Engineer: The target is a bacterial enamine/imine deaminase: MIKRMPTSYGDVTLPACVVAGDYIFLSCHAGGHESADIIYQMEASFDSLGKSLESAGASFDDIVQINLYLKNIEDFRTARDVFYKYFKNGFPARMTTTTDFVSPPCLCMLDAIAYKQQNT

The starting nanobody, numbered sequentially along its chain, is: QVQLVESGGALVQPGGSLRLSCAASGFTVSSDDMRWYRQAPGKEREWVAGILALSGRTKYEDSVKGRFTISRDDARNTVYLQMNSLKPEDTAVYYCAKVVGTVGGFESLYWGQGTQVTVSS

Predicted starting complex, target first:
């Protein structure tokens, strides 16, 4: 069974996440673009990701794989350290890379795969 | 239908205080990031304060930090901006904004109509 969770603003081409069986595939999430503060944008990105997880009945503990995208490699250690706020019971597998973003103020984005076993 | 209605703008003396309200309808204020912006005559609209939906974490533009406080009241579906120690440079139309479209890395904003704040002696 595939279930597509929409965003709050109705862009049907980009769901917040797609649930496929026990797996949840989260789109890239960002936030906090009003401020050029990498810690703030990381927190806003996690906040946004958390909302999408909740809509699928999951939490950060269900994330098994996460990608961290950064505009500037110099932000890596600072951005990585924000993970301690969100992963208290172990860290997911992670790729970290640098890239340009479609939105100029964006400093970071996160996408993820979560696993939430469904029971009858 | 999403609507944001700001109120509470007034003429105040320097050093005074004012509380702005942003009444929301068509969505719950705790479900989306909310922000205050301001626009002085002849200038671009600038960000003032923000509050994150899930965590409730707040962030402020440097020139208002320590003087302004953003908050929200879920029961009244309203966002507030408490402005203390007001200065003439705070004179502007203040806009409430709802953040839409943070998935995919592009933000867009839904704007209220604004409320005028004037700080002069």

Analyst: All structures and outcomes here come from computational predictions, not laboratory measurements.

Engineer: The first step is G104P/E107N, in the binder's CDR3. Gly104 makes a backbone hydrogen bond with target Cys28, and Glu107 bonds to the backbone of target Gly32 and His33. What happens?

Analyst: Predicted binding is reduced, so the start remains the best design so far. Pro104 rests against target Cys28 and Met109 without the hydrogen bond, and Asn107 finds no lasting partner. Proline lacks an amide hydrogen and restricts the backbone, which may disturb the loop's pairing with the target.

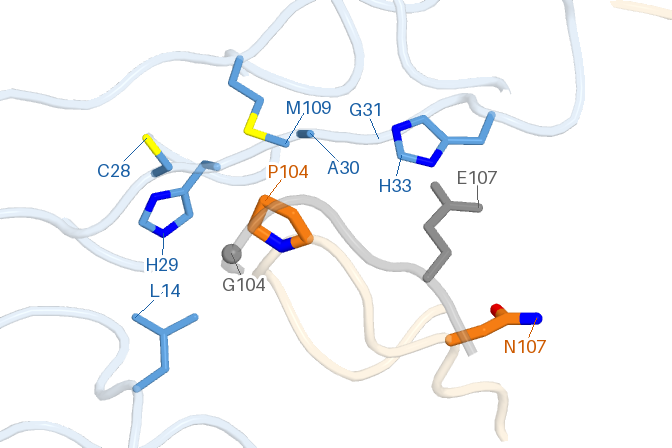
G104P/E107N, with old side chains in gray, new ones in orange, and target residues including Cys28, His33 and Met109 in blue. These views use one predicted model apiece and draw its polar contacts as dashes; the description keeps to bonds found in a majority of the models.

Engineer: What about S55N/R57W in CDR2? Ser55 hydrogen-bonds to target Asp47, while Arg57 lies against target Tyr40 and forms a salt bridge with Glu43.

Analyst: Predicted binding is greatly reduced. No reliable complex emerges, so there are no new contacts to read. Removing a positive charge beside this acidic target helix is a plausible cause.

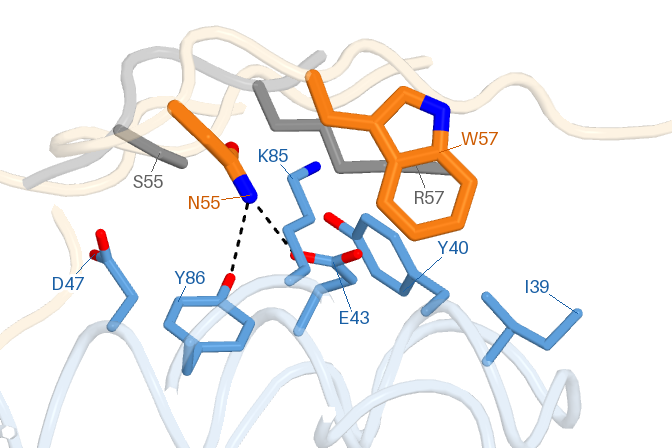
S55N/R57W near target Tyr40, Glu43 and Asp47.

Engineer: And S55N/K59N? Alongside the same serine swap, it replaces a lysine that touches target Ser35 and Tyr40 and pairs with Asp37.

Analyst: Again predicted binding is sharply reduced, and the binder's placement is uncertain. Neutral asparagine cannot keep the salt bridge, though S55N, common to both steps, could also be responsible.

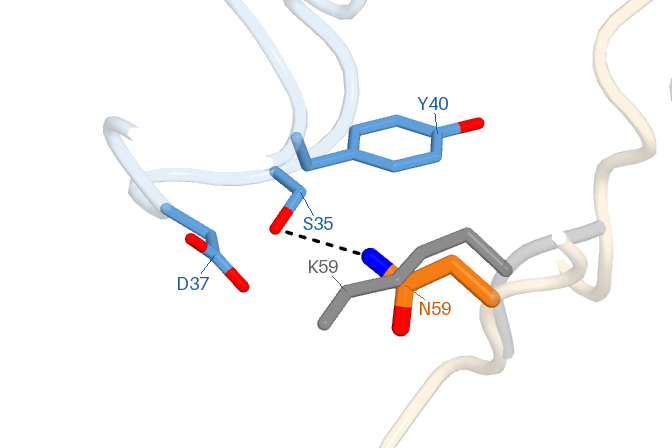
K59N beside target Ser35, Asp37 and Tyr40.

Engineer: L52Q/G104L changes the CDR2 leucine lying on target Tyr40, Glu43, Ala44 and Asp47, plus the glycine bonded to target Cys28. How does it fare?

Analyst: It leaves predicted binding much reduced, with no dependable bound arrangement. Position 104 may need glycine's small size or flexibility, but the glutamine's effect cannot be separated out.

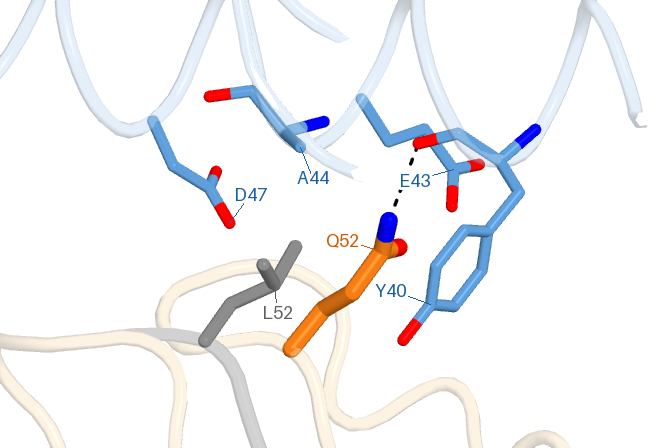
L52Q among target Tyr40, Glu43, Ala44 and Asp47.

Engineer: R35Y/R57W puts aromatics in place of two binder arginines, which pair with target Glu34 and Glu43 respectively. The result?

Analyst: Predicted binding is strongly reduced, and the start still leads. The binder has no well-defined position, possibly because neither ring offers these acids a positive charge.

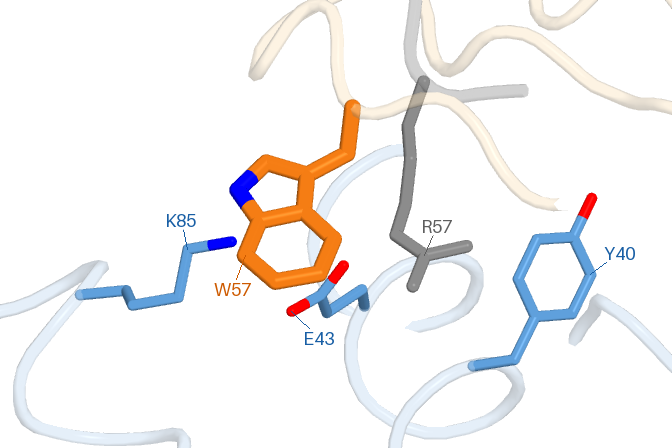
R57W near target Tyr40, Glu43 and Lys85.

Engineer: Next is L52N/T102G. Leu52 sits on the target helix around Ala44, and CDR3's Thr102 hydrogen-bonds to target Ala30 and Ser48.

Analyst: Predicted binding is greatly improved, making this the best design so far. Asn52 hydrogen-bonds to target Glu43 and the Tyr40 backbone. Gly102 keeps the Ala30 bond and reaches Ser48 through its own backbone, while binder Ala53 takes over from Leu54 in bonding to target Asp47. Glycine may let CDR3 settle closer, although either swap could supply the gain.

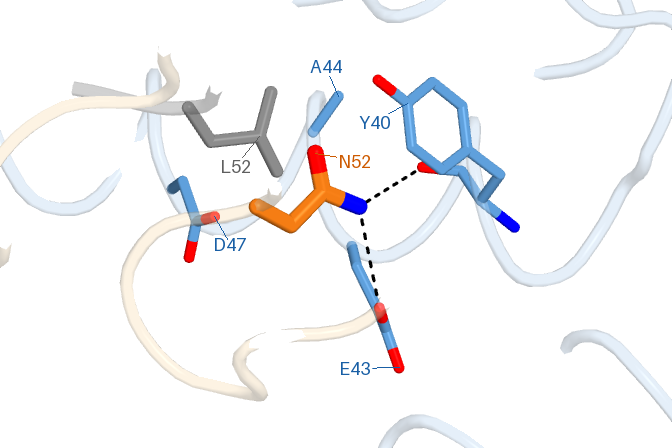
L52N with target Tyr40, Glu43, Ala44 and Asp47.

Engineer: From that design, what does N52Y/E107Y do? Asn52 has those bonds to the helix, and Glu107 touches target Gly31 and bonds to the Gly32 backbone.

Analyst: With the two tyrosines, predicted binding is heavily reduced. The complex is too uncertain to inspect, so crowding by the large rings is only a guess.

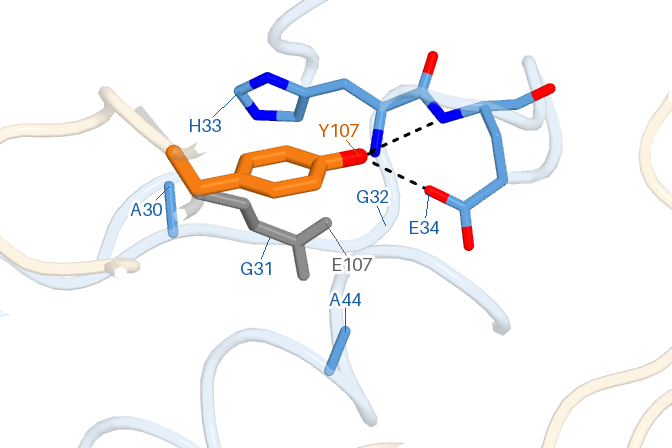
E107Y beside target Gly31, Gly32, His33 and Glu34.

Engineer: Consider G50T/S55T in CDR2. Binder Gly50 only grazes target Tyr40, and Ser55 now bonds to target Glu43 and touches Lys85.

Analyst: Predicted binding is reduced by a wide margin. Thr50 gains a hydrogen bond to target Glu34, but Thr55 has no consistent contact, and binder Asp32 loses its salt bridge to target Lys51. The branched side chains may shift how the binder sits against the helix.

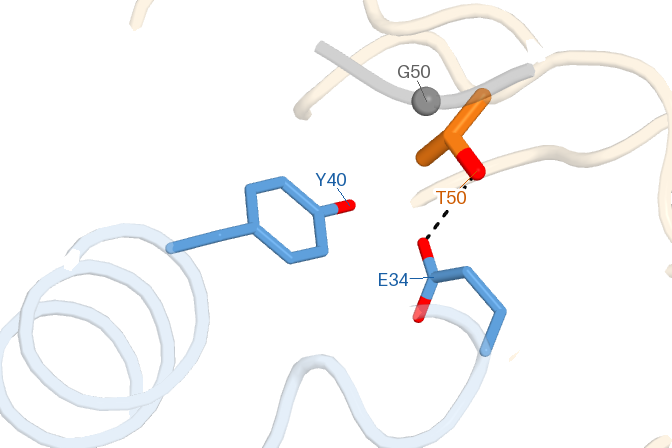
G50T with target Glu34 and Tyr40.

Engineer: N52L/A53G returns leucine in place of the asparagine bonded to target Tyr40 and Glu43, and trims the alanine whose backbone bonds to target Asp47. What follows?

Analyst: Predicted binding is reduced, so neither swap is kept. Leu52 covers the helix again, but Gly53 only brushes target Asp47 and Lys51. Glycine may loosen CDR2, though this step alone cannot assign the loss.

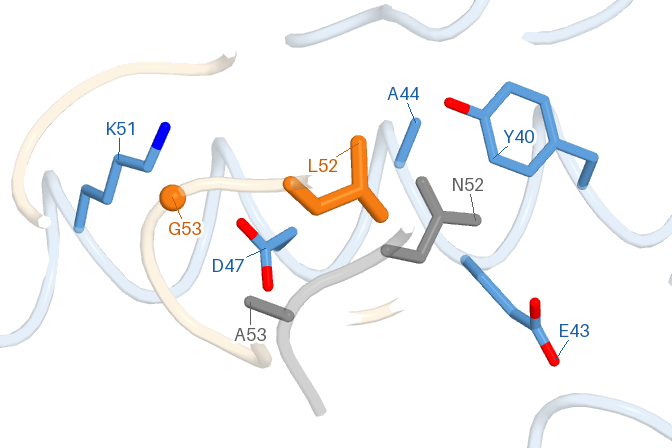
N52L/A53G near target Tyr40, Glu43, Asp47 and Lys51.

Engineer: How about G102L/E107L? Gly102 bonds to target Ala30 and Ser48, and Glu107 to the backbone of target Gly32.

Analyst: Here too, predicted binding is reduced. Leu102 retains the Ala30 bond and leans on target Gly31 and His33, but the Ser48 bond disappears and Leu107 holds no stable contact. The added packing apparently fails to repay the lost hydrogen bonds.

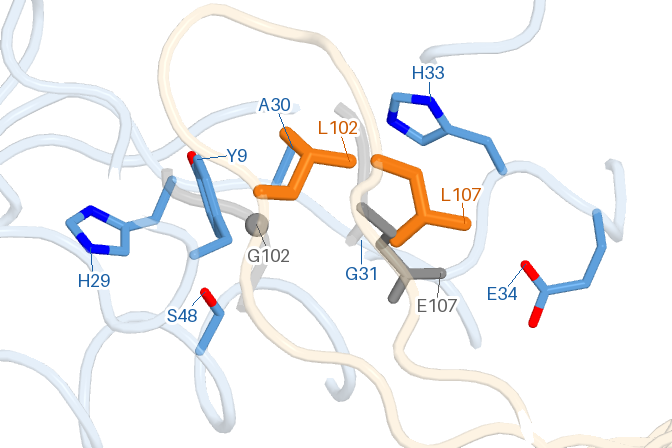
G102L/E107L with target Ala30, Gly31, His33 and Ser48.

Engineer: N52L/V100L again replaces the asparagine bonded to the helix, this time along with CDR3's Val100, which touches target Tyr9. Where does that land?

Analyst: Predicted binding is improved, and both swaps join T102G in the best design so far. Leu52 lies on target Tyr40, Glu43 and Ala44, and Leu100 stays against Tyr9. Binder Leu54 regains its bond to target Asp47 and reaches Phe60. Since N52L appears in both a loss and a gain, its partner swap probably makes the difference.

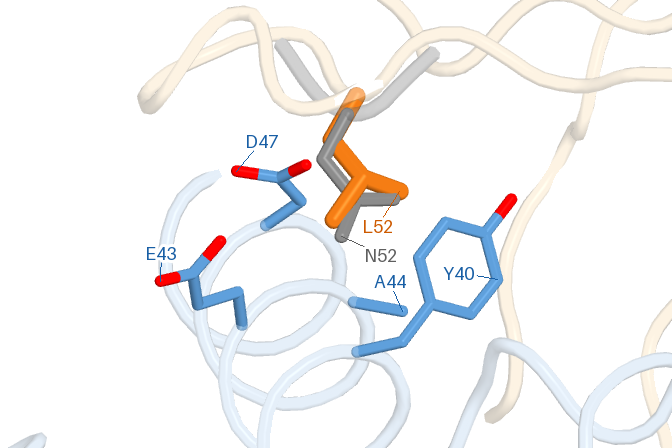
N52L against target Tyr40, Glu43, Ala44 and Asp47.

Engineer: Then S31G/E107M. CDR1's Ser31 hardly reaches target Lys51. Glu107 bonds to the backbone of target Gly32 and His33, close to the similarly charged Glu34.

Analyst: This pair leaves predicted binding greatly reduced. Gly31 of the binder stays marginal, Met107 touches target Gly31 and His33 without hydrogen bonds, and binder Gly102 loses a bond to target Tyr9. Glutamate's ability to accept bonds from the backbone may outweigh its repulsion by Glu34.

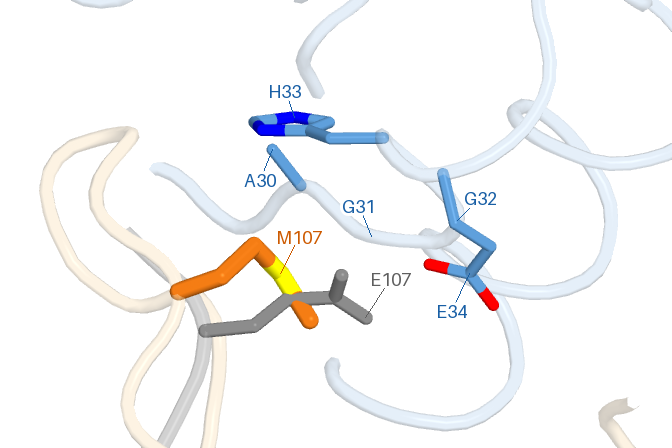
E107M beside target Gly31, Gly32, His33 and Glu34.

Engineer: What comes of L52G/L100I? These leucines cover the target's Tyr40, Glu43 and Ala44 patch and its Tyr9, respectively.

Analyst: Predicted binding is sharply reduced. Ile100 still meets Tyr9, but Gly52 merely skims target Asp47. Binder Ser55 loses its bond to target Glu43, and Gly102 its bonds to target Tyr9 and Ser48. Removing the side chain at 52 probably leaves a gap over the helix.

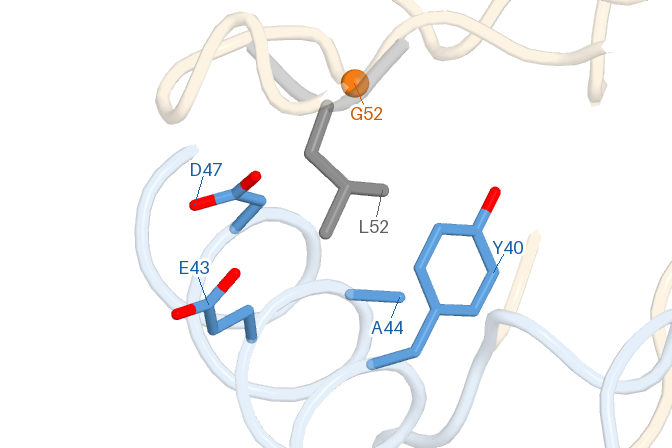
L52G with target Tyr40, Glu43, Ala44 and Asp47.

Engineer: D32Y/D33R changes two CDR1 aspartates. Asp32 forms a salt bridge with target Lys51, and Asp33 sits against target Asp47, another negative charge. What is the effect?

Analyst: Predicted binding is improved, and both swaps carry forward. Tyr32 rests on Lys51, and Arg33 on target Ala44 and Asp47. Binder Gly101 replaces Gly102 in bonding to target Ser48, while Leu100 leaves target Tyr9. Relief of charge repulsion is a likely contributor, although Arg33 shows no salt bridge and the tyrosine may share the credit.

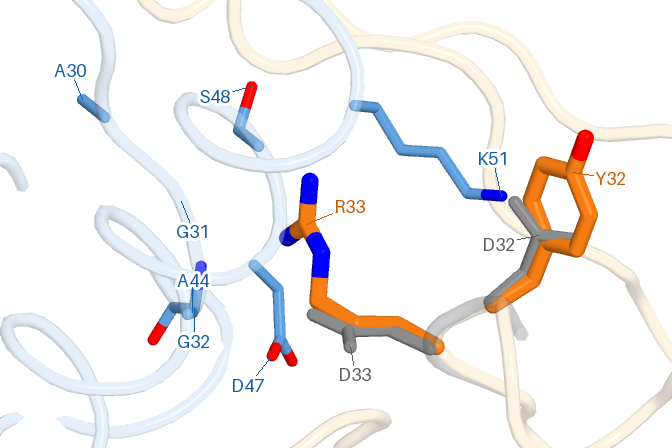
D32Y/D33R near target Ala44, Asp47, Ser48 and Lys51.

Engineer: And R33N/A53S? Arg33 has those contacts with Ala44 and Asp47, and Ala53 both touches and bonds to target Asp47.

Analyst: Against the best design so far, predicted binding is much reduced. Asn33 scarcely reaches either target residue, Ser53 keeps the backbone bond without the packing, and binder Phe106 loses contact with target Tyr9. This suggests that position 33 benefits from length or positive charge, though the serine may also cost something.

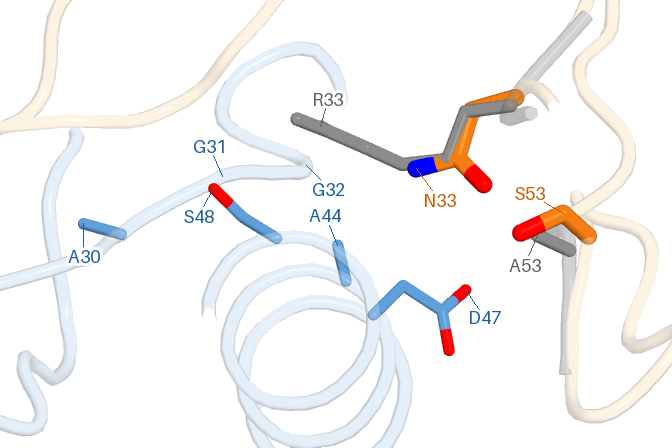
R33N/A53S near target Ala44, Asp47 and Ser48.

Engineer: G50W/G104L enlarges two binder glycines, the first just within reach of target Tyr40 and the second bonded to target Cys28. How does it compare?

Analyst: Predicted binding is greatly reduced, and neither swap is kept. No trustworthy complex is available to explain why, but every step replacing either glycine loses ground, which hints at limited room.

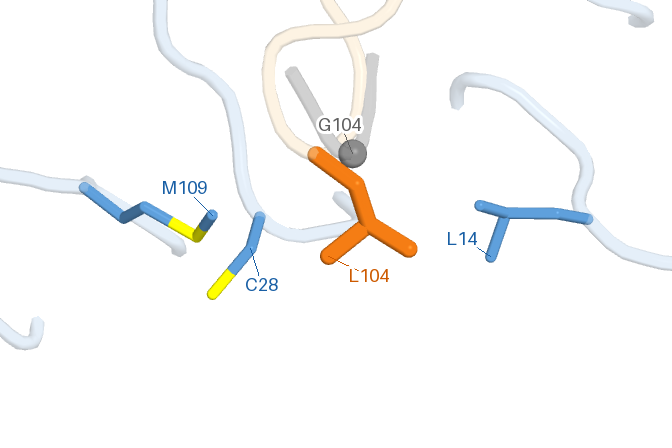
G104L with target Leu14, Cys28 and Met109.

Engineer: Which design is best overall?

Analyst: The one carrying D32Y/D33R/V100L/T102G, with leucine at 52 as in the start. Its predicted binding is greatly improved over the starting nanobody, and its interface is modelled with confidence. Its sequence is: QVQLVESGGALVQPGGSLRLSCAASGFTVSSYRMRWYRQAPGKEREWVAGILALSGRTKYEDSVKGRFTISRDDARNTVYLQMNSLKPEDTAVYYCAKVLGGVGGFESLYWGQGTQVTVSS

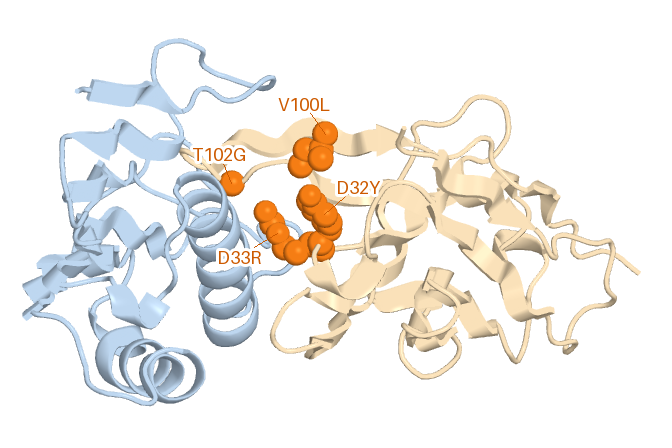
The whole final complex, with the target in pale blue, the binder in pale orange, and side chains that differ from the start as orange spheres.

Engineer: What does this target want from a binder?

Analyst: The swaps come in pairs, so preferences at single positions are inferences. The predictions favor positive side chains facing the target's acidic surface: binder Arg35, Arg57 and Lys59 pair with target Glu34, Glu43 and Asp37, and binder Arg33 lies against target Asp47. Along the target helix, they favor a medium-sized leucine or asparagine at binder position 52, with Ala53 and Leu54 bonding to Asp47 through their backbones and a small Ser55 bonding to Glu43. Binder Tyr32 covers target Lys51.

In CDR3, they favor glycines at 102 and 104, pairing with the backbone of target Ala30 and Cys28, on either side of Val103, which nestles against target Tyr9, Leu14 and Ala16. Leucine is acceptable at binder position 100. Every step replacing Glu107 fares worse, although its hydrogen bonds are absent from the final model, so the contacts do not fully explain its value.

The predictions argue against removing the binder's positive charges, placing an acid beside target Asp47, cutting binder positions 52 or 53 down to glycine, and adding bulk at 50, 55, 102 or 104.